The site on this target, a GFA family protein from Rhizobium rosettiformans, poses a mixed chemical problem. Made mostly of loops, it sets hydrophobic side chains beside exposed backbone and charges of both signs. A binder has to cover the greasy patches without leaving polar groups buried and unpaired. All structures here are computed, so every effect on binding is a prediction, not a measurement.

Target sequence: MTKLSELQGVRRLRGGCMCGAVAYEITDRFLYAMNCHCSKCRRTTGSAFKPIAGVAVEDFAVTAGSEALFRHGDPEGIHDMHCRTCGSLIYSWIAENGSVKVHVPMGTLSDPPSMKPSMHIFVGSKASWYEILDDLPQFEEFPD

Starting nanobody: EVQLVESGGGLVQAGGSLRLSCVASGIISSSHALAWYRQPPGNERDWVATIFFKVANYADSVKGRFTVSRDNAKNTLYLQMNSLEPEDTATYYCWDYKNDIWGQGTLVTVSS

Predicted structure:
């Protein structure tokens, strides 16, 4: 993002894929952080849930290896960007209702973020073999 | 054009309480995240609390002591700060994601 260096007093967080081919930076001012249990998030990560940091497009930038990204999904809508070499999910592009957000799987961050997940969403699709043991609010789909 | 104005800062002794307000000059909605940040003297801005719809999220250092809330009818975001400690000394800013704007800040000084 061309504006990351203009945000005086707001930390930048680094992240990337397992093999090092793709790197990104994200501003430590997440819109939200949450654990998504929907079936798509489980399948694209191979995990019980996807821990999501939601940020504005201008707060996210691929800093190296953009040519190593592989897109799965609708180029003009919702899609996932993976490292083509190691498979790591780097970010998801969430274009809907005339706005765009970037979802970063928090497991790819190298620097600790200030915000941690505050809720579980799409618990109606939760993996049957996983038990939520924290006391965070749970929503069958999305909070109203 | 939306503007944010923080108020409620001041000098308080350790253990005391303050309530900060952030008044928006335009419409804010519950579907957009609103947040409090603070900048200790000589340091970067640190995240304090965010409210997204009805769900509040807090930095570990303030959990149990600070409460964020909003009153959409008054276009106002609040931060109730209890059990203040000298480490809470900072300029406190509110942030509106939708308009990507910050307030001017309000200084909180906690003396021992």
């Amino acid at each position: 993002m061309t504006k990351l260096s203009e945000l005086q007093g707001v930390r930048r967080l680094r992240g990337g894929c397992m093999c090092g081919a793709v790197a990104y930076e994200i501003t430590d001012r997440f819109l939200y952080a949450m654990n998504c249990h929907c079936s798509k998030c489980r399948r694209t990560t191979g995990s019980a849930f996807k821990p999501i940091a939601g940020v504005a497009v201008e707060d996210f930038a691929v800093t190296a290896g953009s040519e190593a990204l592989f897109r799965h999904g609708d180029p003009e809508g919702i899609h996932d960007m993976h490292c083509r070499t190691c498979g790591s999910l780097i970010y998801s592009w969430i274009a809907e209702n005339g706005s765009v957000k970037v979802h970063v799987p928090m497991g790819t961050l190298s620097d600790p973020p200030s915000m941690k997940p505050s809720m579980h969403i799409f618990v109606g699709s939760k993996a049957s073999w996983y038990e939520i043991l924290d006391d965070l609010p749970q929503f069958e789909e999305f909070p109203d | 054009e939306v503007q944010l104005v923080e108020s409620g800062g001041g000098l308080v002794q350790a253990g005391g309480s303050l309530r900060l307000s952030c008044v928006a000059s335009g419409i804010i909605s519950s579907s957009h995240a609103l947040a409090w940040y603070r900048q200790p003297p000589g340091n970067e801005r640190d995240w304090v609390a965010t409210i997204f719809f009805k769900v509040a999220n807090y930095a570990d250092s303030v959990k149990g002591r600070f409460t964020v809330s909003r009153d959409n009818a008054k276009n106002t975001l609040y931060l109730q700060m209890n059990s203040l400690e000298p480490e809470d000394t900072a300029t406190y800013y509110c942030w509106d994601y939708k308009n990507d704007i910050w307030g001017q800040g309000t200084l909180v000084t906690v003396s021992s």

Numbering runs sequentially along each chain, not by an antibody scheme. The nanobody uses its framework as well as its three binding loops, CDR1 to CDR3. Framework residues Asp46 and Asp60 form salt bridges with target Arg11 and Lys116, and CDR2 covers a hydrophobic patch near the target's C-terminus. A script chooses the edits, and each variant is compared with the template, the best design so far.

## Variant 1: Val55→Leu

Val55→Leu, in CDR2, is predicted to be severely damaging. Valine rests against target Met119 and Phe139, whereas the leucine variant cannot be placed reliably on the target. Both residues are hydrophobic, so the likely problem is shape: leucine is longer and branches farther from the backbone. Val55 stays.

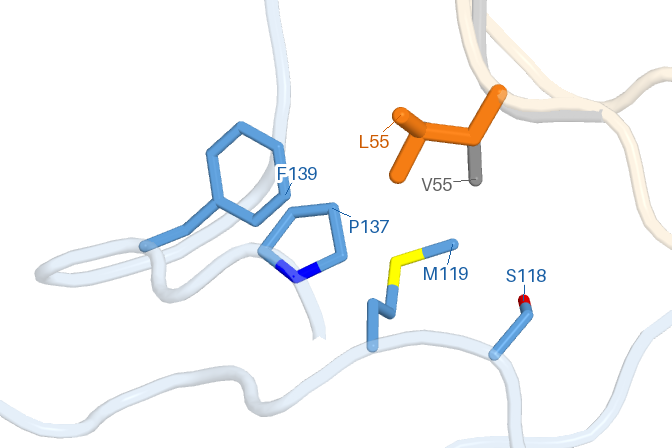
Val55→Leu near target Met119 and Phe139, with the old side chain in gray, the new one in orange and target residues in blue. Each close-up shows one of several predicted models, with close polar atoms joined by dashes; the discussion ignores those that don't recur across predictions.

## Variant 2: Asn57→His and Asp100→Phe

With Asn57→His in CDR2 and Asp100→Phe in CDR3, the modelled interface deteriorates sharply. In the template, Asn57 hydrogen-bonds to the backbone of target Lys116 and touches Ser118, while Asp100 forms a salt bridge with target Arg29. Rings now replace both polar side chains, and no dependable binding arrangement emerges. Either edit could be responsible, and both are dropped.

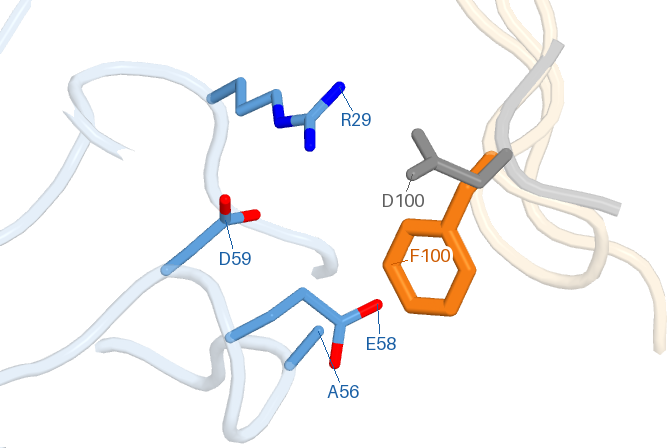
Asp100→Phe, laid onto the template's pose, near target Arg29, Glu58 and Asp59.

## Variant 3: Asp100→Met

Asp100→Met is predicted to impair binding. The aspartate pairs with target Arg29 but also lies close to the like-charged Glu58. Methionine gives up both attraction and repulsion for a contact with target Ala56. Nearby, binder Tyr97 gains contacts with target Arg29 and Phe30, while binder Trp95 leaves Leu31. A neutral side chain seems a poor trade in such charged surroundings, and the template is unchanged.

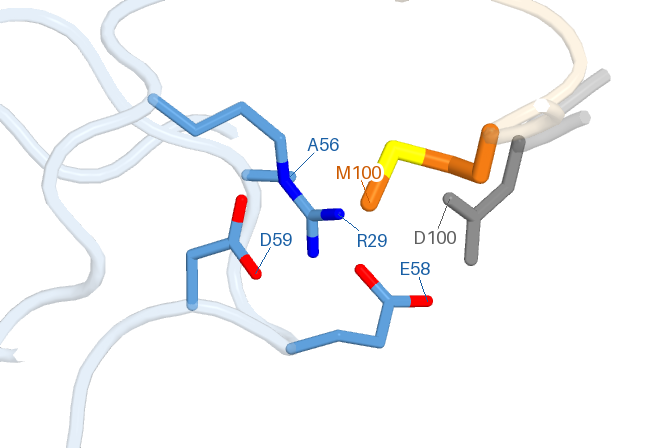
Asp100→Met beside target Arg29, Ala56, Glu58 and Asp59.

## Variant 4: Ala33→Ser

The modelled interface improves with Ala33→Ser, in CDR1. Alanine simply touches target Leu31. Serine keeps that contact and adds a hydrogen bond to the Leu31 backbone, which plausibly explains the gain: a hydroxyl satisfies a polar group while adding little bulk. Elsewhere, binder Phe53 reaches target Pro143, and binder Glu44 loses touch with Gly9. This variant becomes the template.

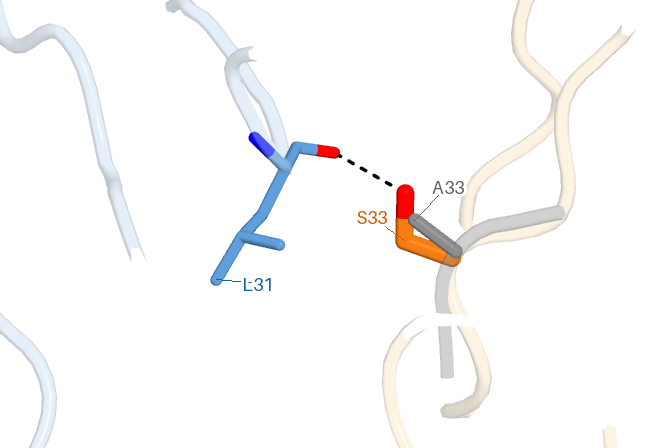
Ala33→Ser next to target Leu31.

## Variant 5: Phe53→Val

Phe53→Val, in CDR2, is predicted to be tolerated, with no real gain or loss. The ring lies along target Phe142, Pro143 and Asp144. Valine still meets Phe142 and Pro143, suggesting that a smaller hydrophobic group supplies what matters here. The template keeps Phe53.

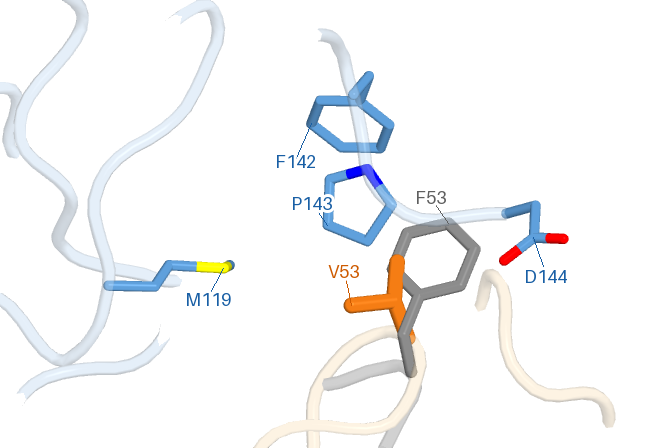
Phe53→Val beside target Phe142, Pro143 and Asp144.

## Variant 6: Phe52→Met

Phe52→Met, also in CDR2, is predicted to be very harmful. Phe52 sits among target Tyr32, Met119 and Phe142, and with methionine the model finds no trustworthy placement for the nanobody. A flexible chain probably cannot replace a flat, rigid ring among these aromatic neighbours. The edit is discarded.

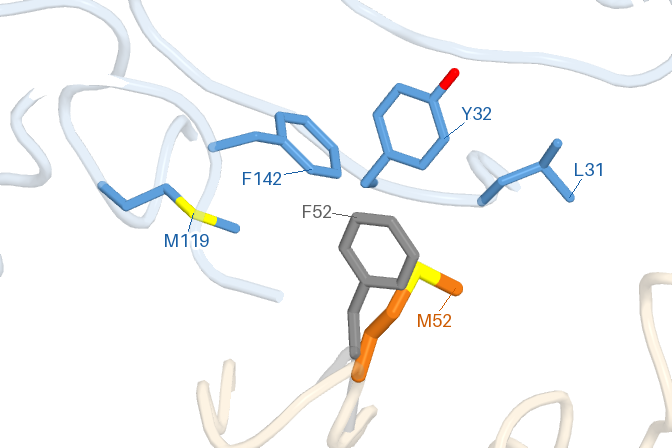
Phe52→Met, laid onto the template's pose, among target Tyr32, Met119 and Phe142.

## Variant 7: Phe53→Met

Phe53→Met leaves the modelled interface about as good as before. Like valine, methionine holds on to target Phe142 and Pro143 and lets go of Asp144. The same exchange thus has very different predicted effects at adjacent positions, so a residue's surroundings matter as much as its type. Phe53 remains.

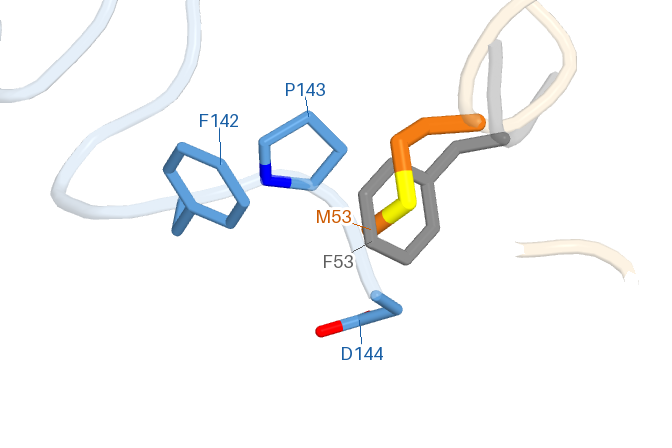
Phe53→Met alongside target Phe142, Pro143 and Asp144.

## Variant 8: Tyr97→Asp and Asp100→Arg

Together, the CDR3 edits Tyr97→Asp and Asp100→Arg are predicted to be advantageous. Tyr97 touches target Leu31, Ala56 and Lys101. Asp97 retains only Leu31 and comes near the like-charged target Asp59. At position 100, arginine trades the salt bridge with target Arg29 for one with Asp59, and the unfavorable neighbour is now Arg29 instead of Glu58.

Since the target offers both charges here, position 100 may be able to pair with either, which methionine cannot do. With repulsions present and some packing lost, however, the contacts do not fully explain the gain, and neither edit can be credited alone. Both enter the template.

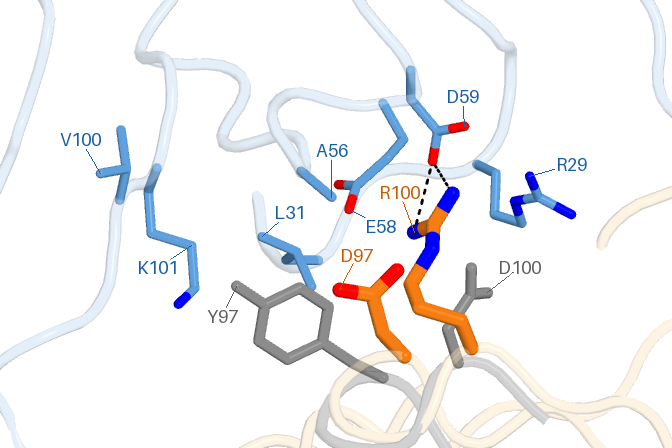
Tyr97→Asp and Asp100→Arg near target Arg29, Leu31, Glu58, Asp59 and Lys101.

## Variant 9: Ser33→Ile and Val55→Trp

Combining Ser33→Ile with Val55→Trp is predicted to impair binding greatly. Isoleucine lacks the hydroxyl that bonds to the target Leu31 backbone, and tryptophan is far larger than the valine lying against target Ser118, Met119 and Phe139. The variant's position on the target is uncertain. Crowding at 55 would fit the leucine result, but the edits cannot be separated, and neither is kept.

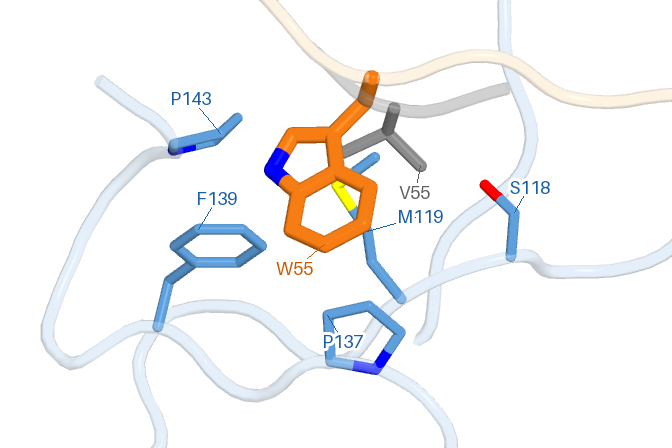
Val55→Trp near target Ser118, Met119 and Phe139.

## Variant 10: Ser33→Tyr and Asn57→Arg

The modelled interface deteriorates badly under Ser33→Tyr and Asn57→Arg. The original side chains hydrogen-bond to the target backbone, at Leu31 and Lys116 respectively. Such close approaches may leave little room for long replacements, though without a reliable model of the complex this remains a guess. The template stands.

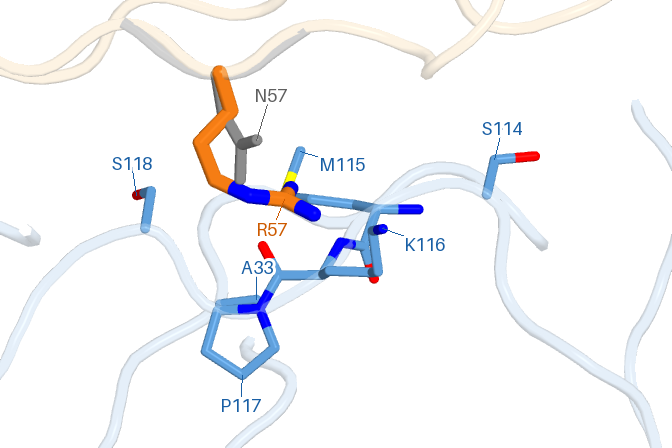
Asn57→Arg, laid onto the template's pose, near target Met115, Lys116 and Ser118.

## Variant 11: Phe52→Tyr

Phe52→Tyr is predicted to be harmless but brings no benefit. Phenylalanine touches target Tyr32 and Phe142, while tyrosine keeps only Tyr32. Neighbouring contacts shift too, with binder Val55 exchanging target Phe139 for Pro143. Set beside the methionine result, this suggests that the aromatic ring matters more than its exact contacts. Phe52 is retained.

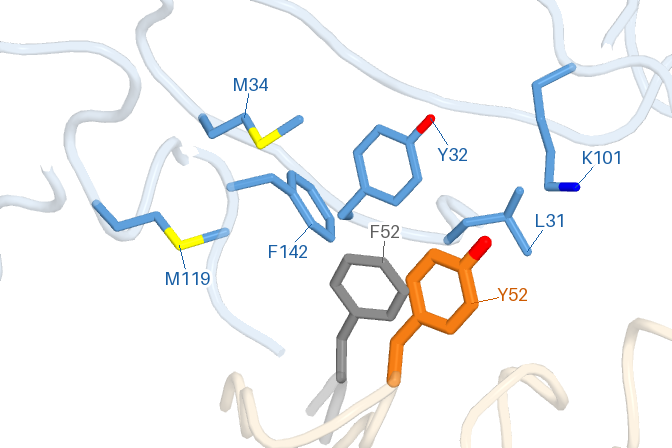
Phe52→Tyr among target Tyr32, Met119 and Phe142.

## Variant 12: Asn57→Gly

Asn57→Gly is predicted to be damaging. The hydrogen bond to the backbone of target Lys116 disappears, and glycine only grazes Ser118. Framework residues Glu44 and Arg45 gain contacts with target Arg11 and Val10, apparently without compensating. Losing the polar side chain is a likely cause, and glycine may also loosen the loop. The edit is not adopted.

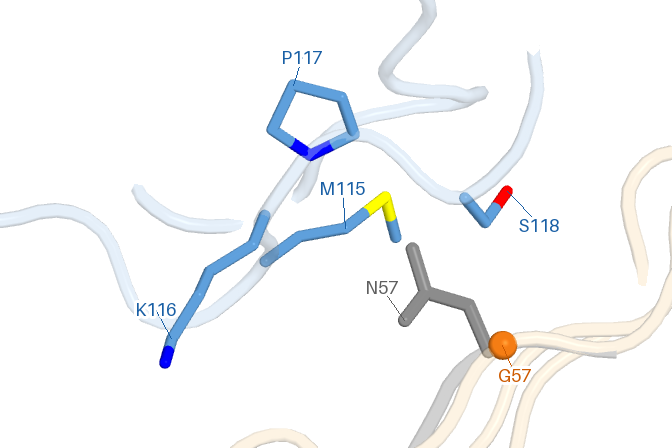
Asn57→Gly beside target Lys116, Pro117 and Ser118.

## Variant 13: Asn57→Ser

Asn57→Ser is predicted to improve binding. Serine also gives up the bond to the target Lys116 backbone, but forms a new hydrogen bond with Ser118. The framework gains the same contacts as with glycine, so the difference between those variants probably lies in the serine side chain. A compact polar residue appears to suit this spot, and Ser57 joins the template.

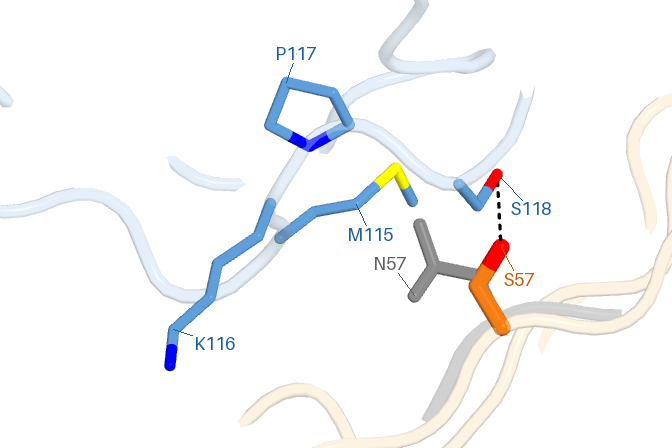
Asn57→Ser beside target Lys116, Pro117 and Ser118.

## Variant 14: Phe53→Met

On the updated template, Phe53→Met is again predicted to be tolerated, with essentially no change. Methionine now matches the ring's contacts with target Phe142, Pro143 and Asp144. Binder Lys54 loses touch with target Phe139, and the bond from binder Ser57 to Ser118 vanishes, a warning against resting an explanation on a single modelled hydrogen bond. Phe53 stays.

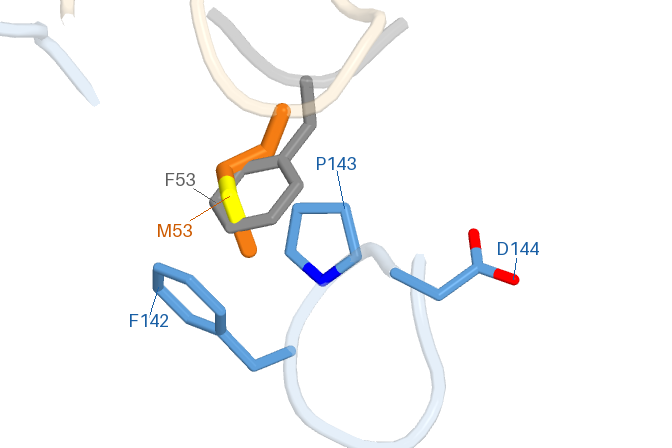
Phe53→Met against target Phe142, Pro143 and Asp144.

## Variant 15: Ser33→Ile and Phe52→Val

Ser33→Ile paired with Phe52→Val is predicted to be strongly harmful. Ile33 touches target Leu31 and Tyr32 but cannot make serine's hydrogen bond. Val52 keeps Tyr32 and loses Phe142, and farther away binder Glu44 loses a salt bridge with target Arg11. Tyrosine at 52 also loses Phe142 without a penalty, so the missing ring, the missing hydroxyl or both are likelier causes. Neither edit is carried forward.

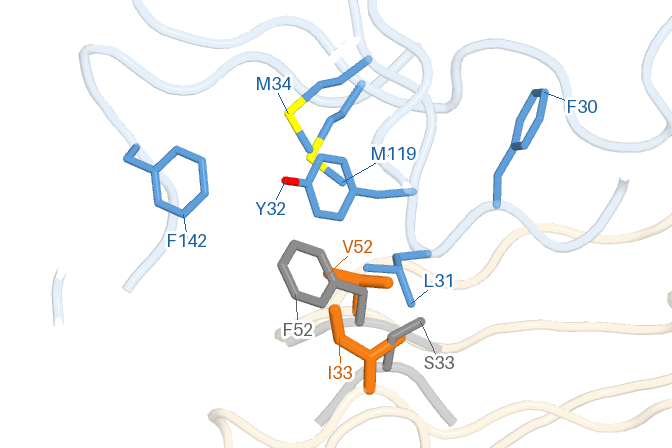
Ser33→Ile and Phe52→Val near target Leu31, Tyr32 and Phe142.

## Variant 16: Lys54→Val and Val55→Thr

With Lys54→Val and Val55→Thr in CDR2, the modelled interface deteriorates steeply. Both original residues lean on target Phe139, and Val55 also meets Met119. The variant yields no credible bound arrangement. Threonine resembles valine in shape but may bring an unwelcome hydroxyl to this hydrophobic patch, and valine at 54 could disturb the loop. The cause is unresolved, and both edits are dropped.

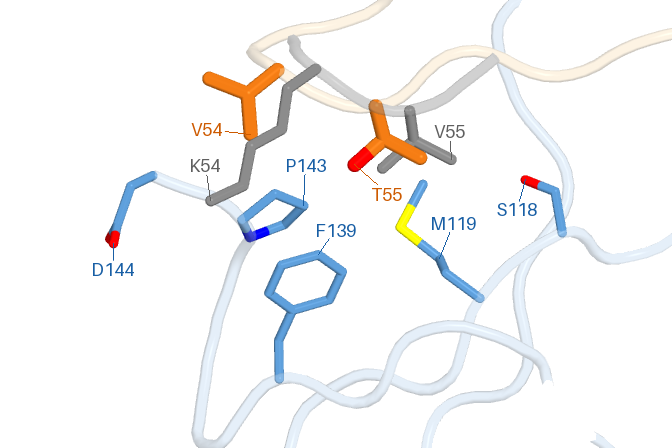
Lys54→Val and Val55→Thr near target Met119 and Phe139.

## What this target wants

The best design overall is variant 13, which carries Ala33→Ser, Asn57→Ser, Tyr97→Asp and Asp100→Arg. Its interface is modelled with confidence, and it is predicted to bind far better than the starting nanobody.

Final sequence: EVQLVESGGGLVQAGGSLRLSCVASGIISSSHSLAWYRQPPGNERDWVATIFFKVASYADSVKGRFTVSRDNAKNTLYLQMNSLEPEDTATYYCWDDKNRIWGQGTLVTVSS

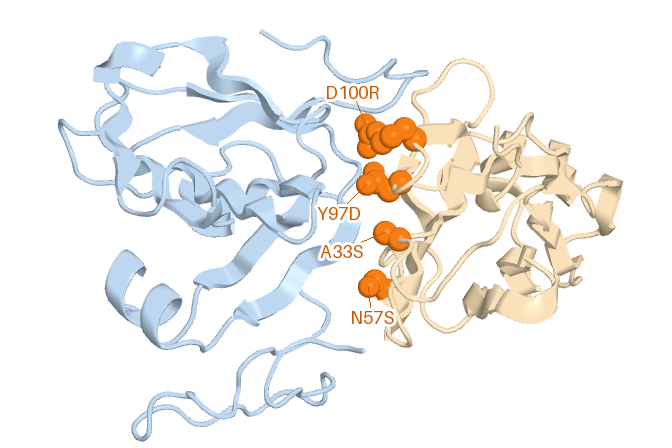
The whole final complex, with the target in pale blue, the binder in pale orange and side chains that differ from the start as orange spheres.

The predictions favor a closely fitted hydrophobic centre in CDR2: an aromatic ring at binder position 52 against target Tyr32, and valine at 55 against Met119 and Phe139. Position 53 is more permissive, accepting phenylalanine, valine or methionine. At 33 and 57 they favor serine, small enough to fit and able to hydrogen-bond with the target Leu31 backbone and Ser118 respectively. In CDR3 they favor Asp97 together with Arg100, which pairs with target Asp59.

The framework supplies the rest, including salt bridges to target Arg11 and Lys116 and Trp47's contact with Met115. These positions are never edited, so their importance is untested.

The predictions argue against methionine at 52 or 100, leucine at 55 and glycine at 57. Bulky residues at 33 and 57 also look risky, although that evidence comes only from paired edits.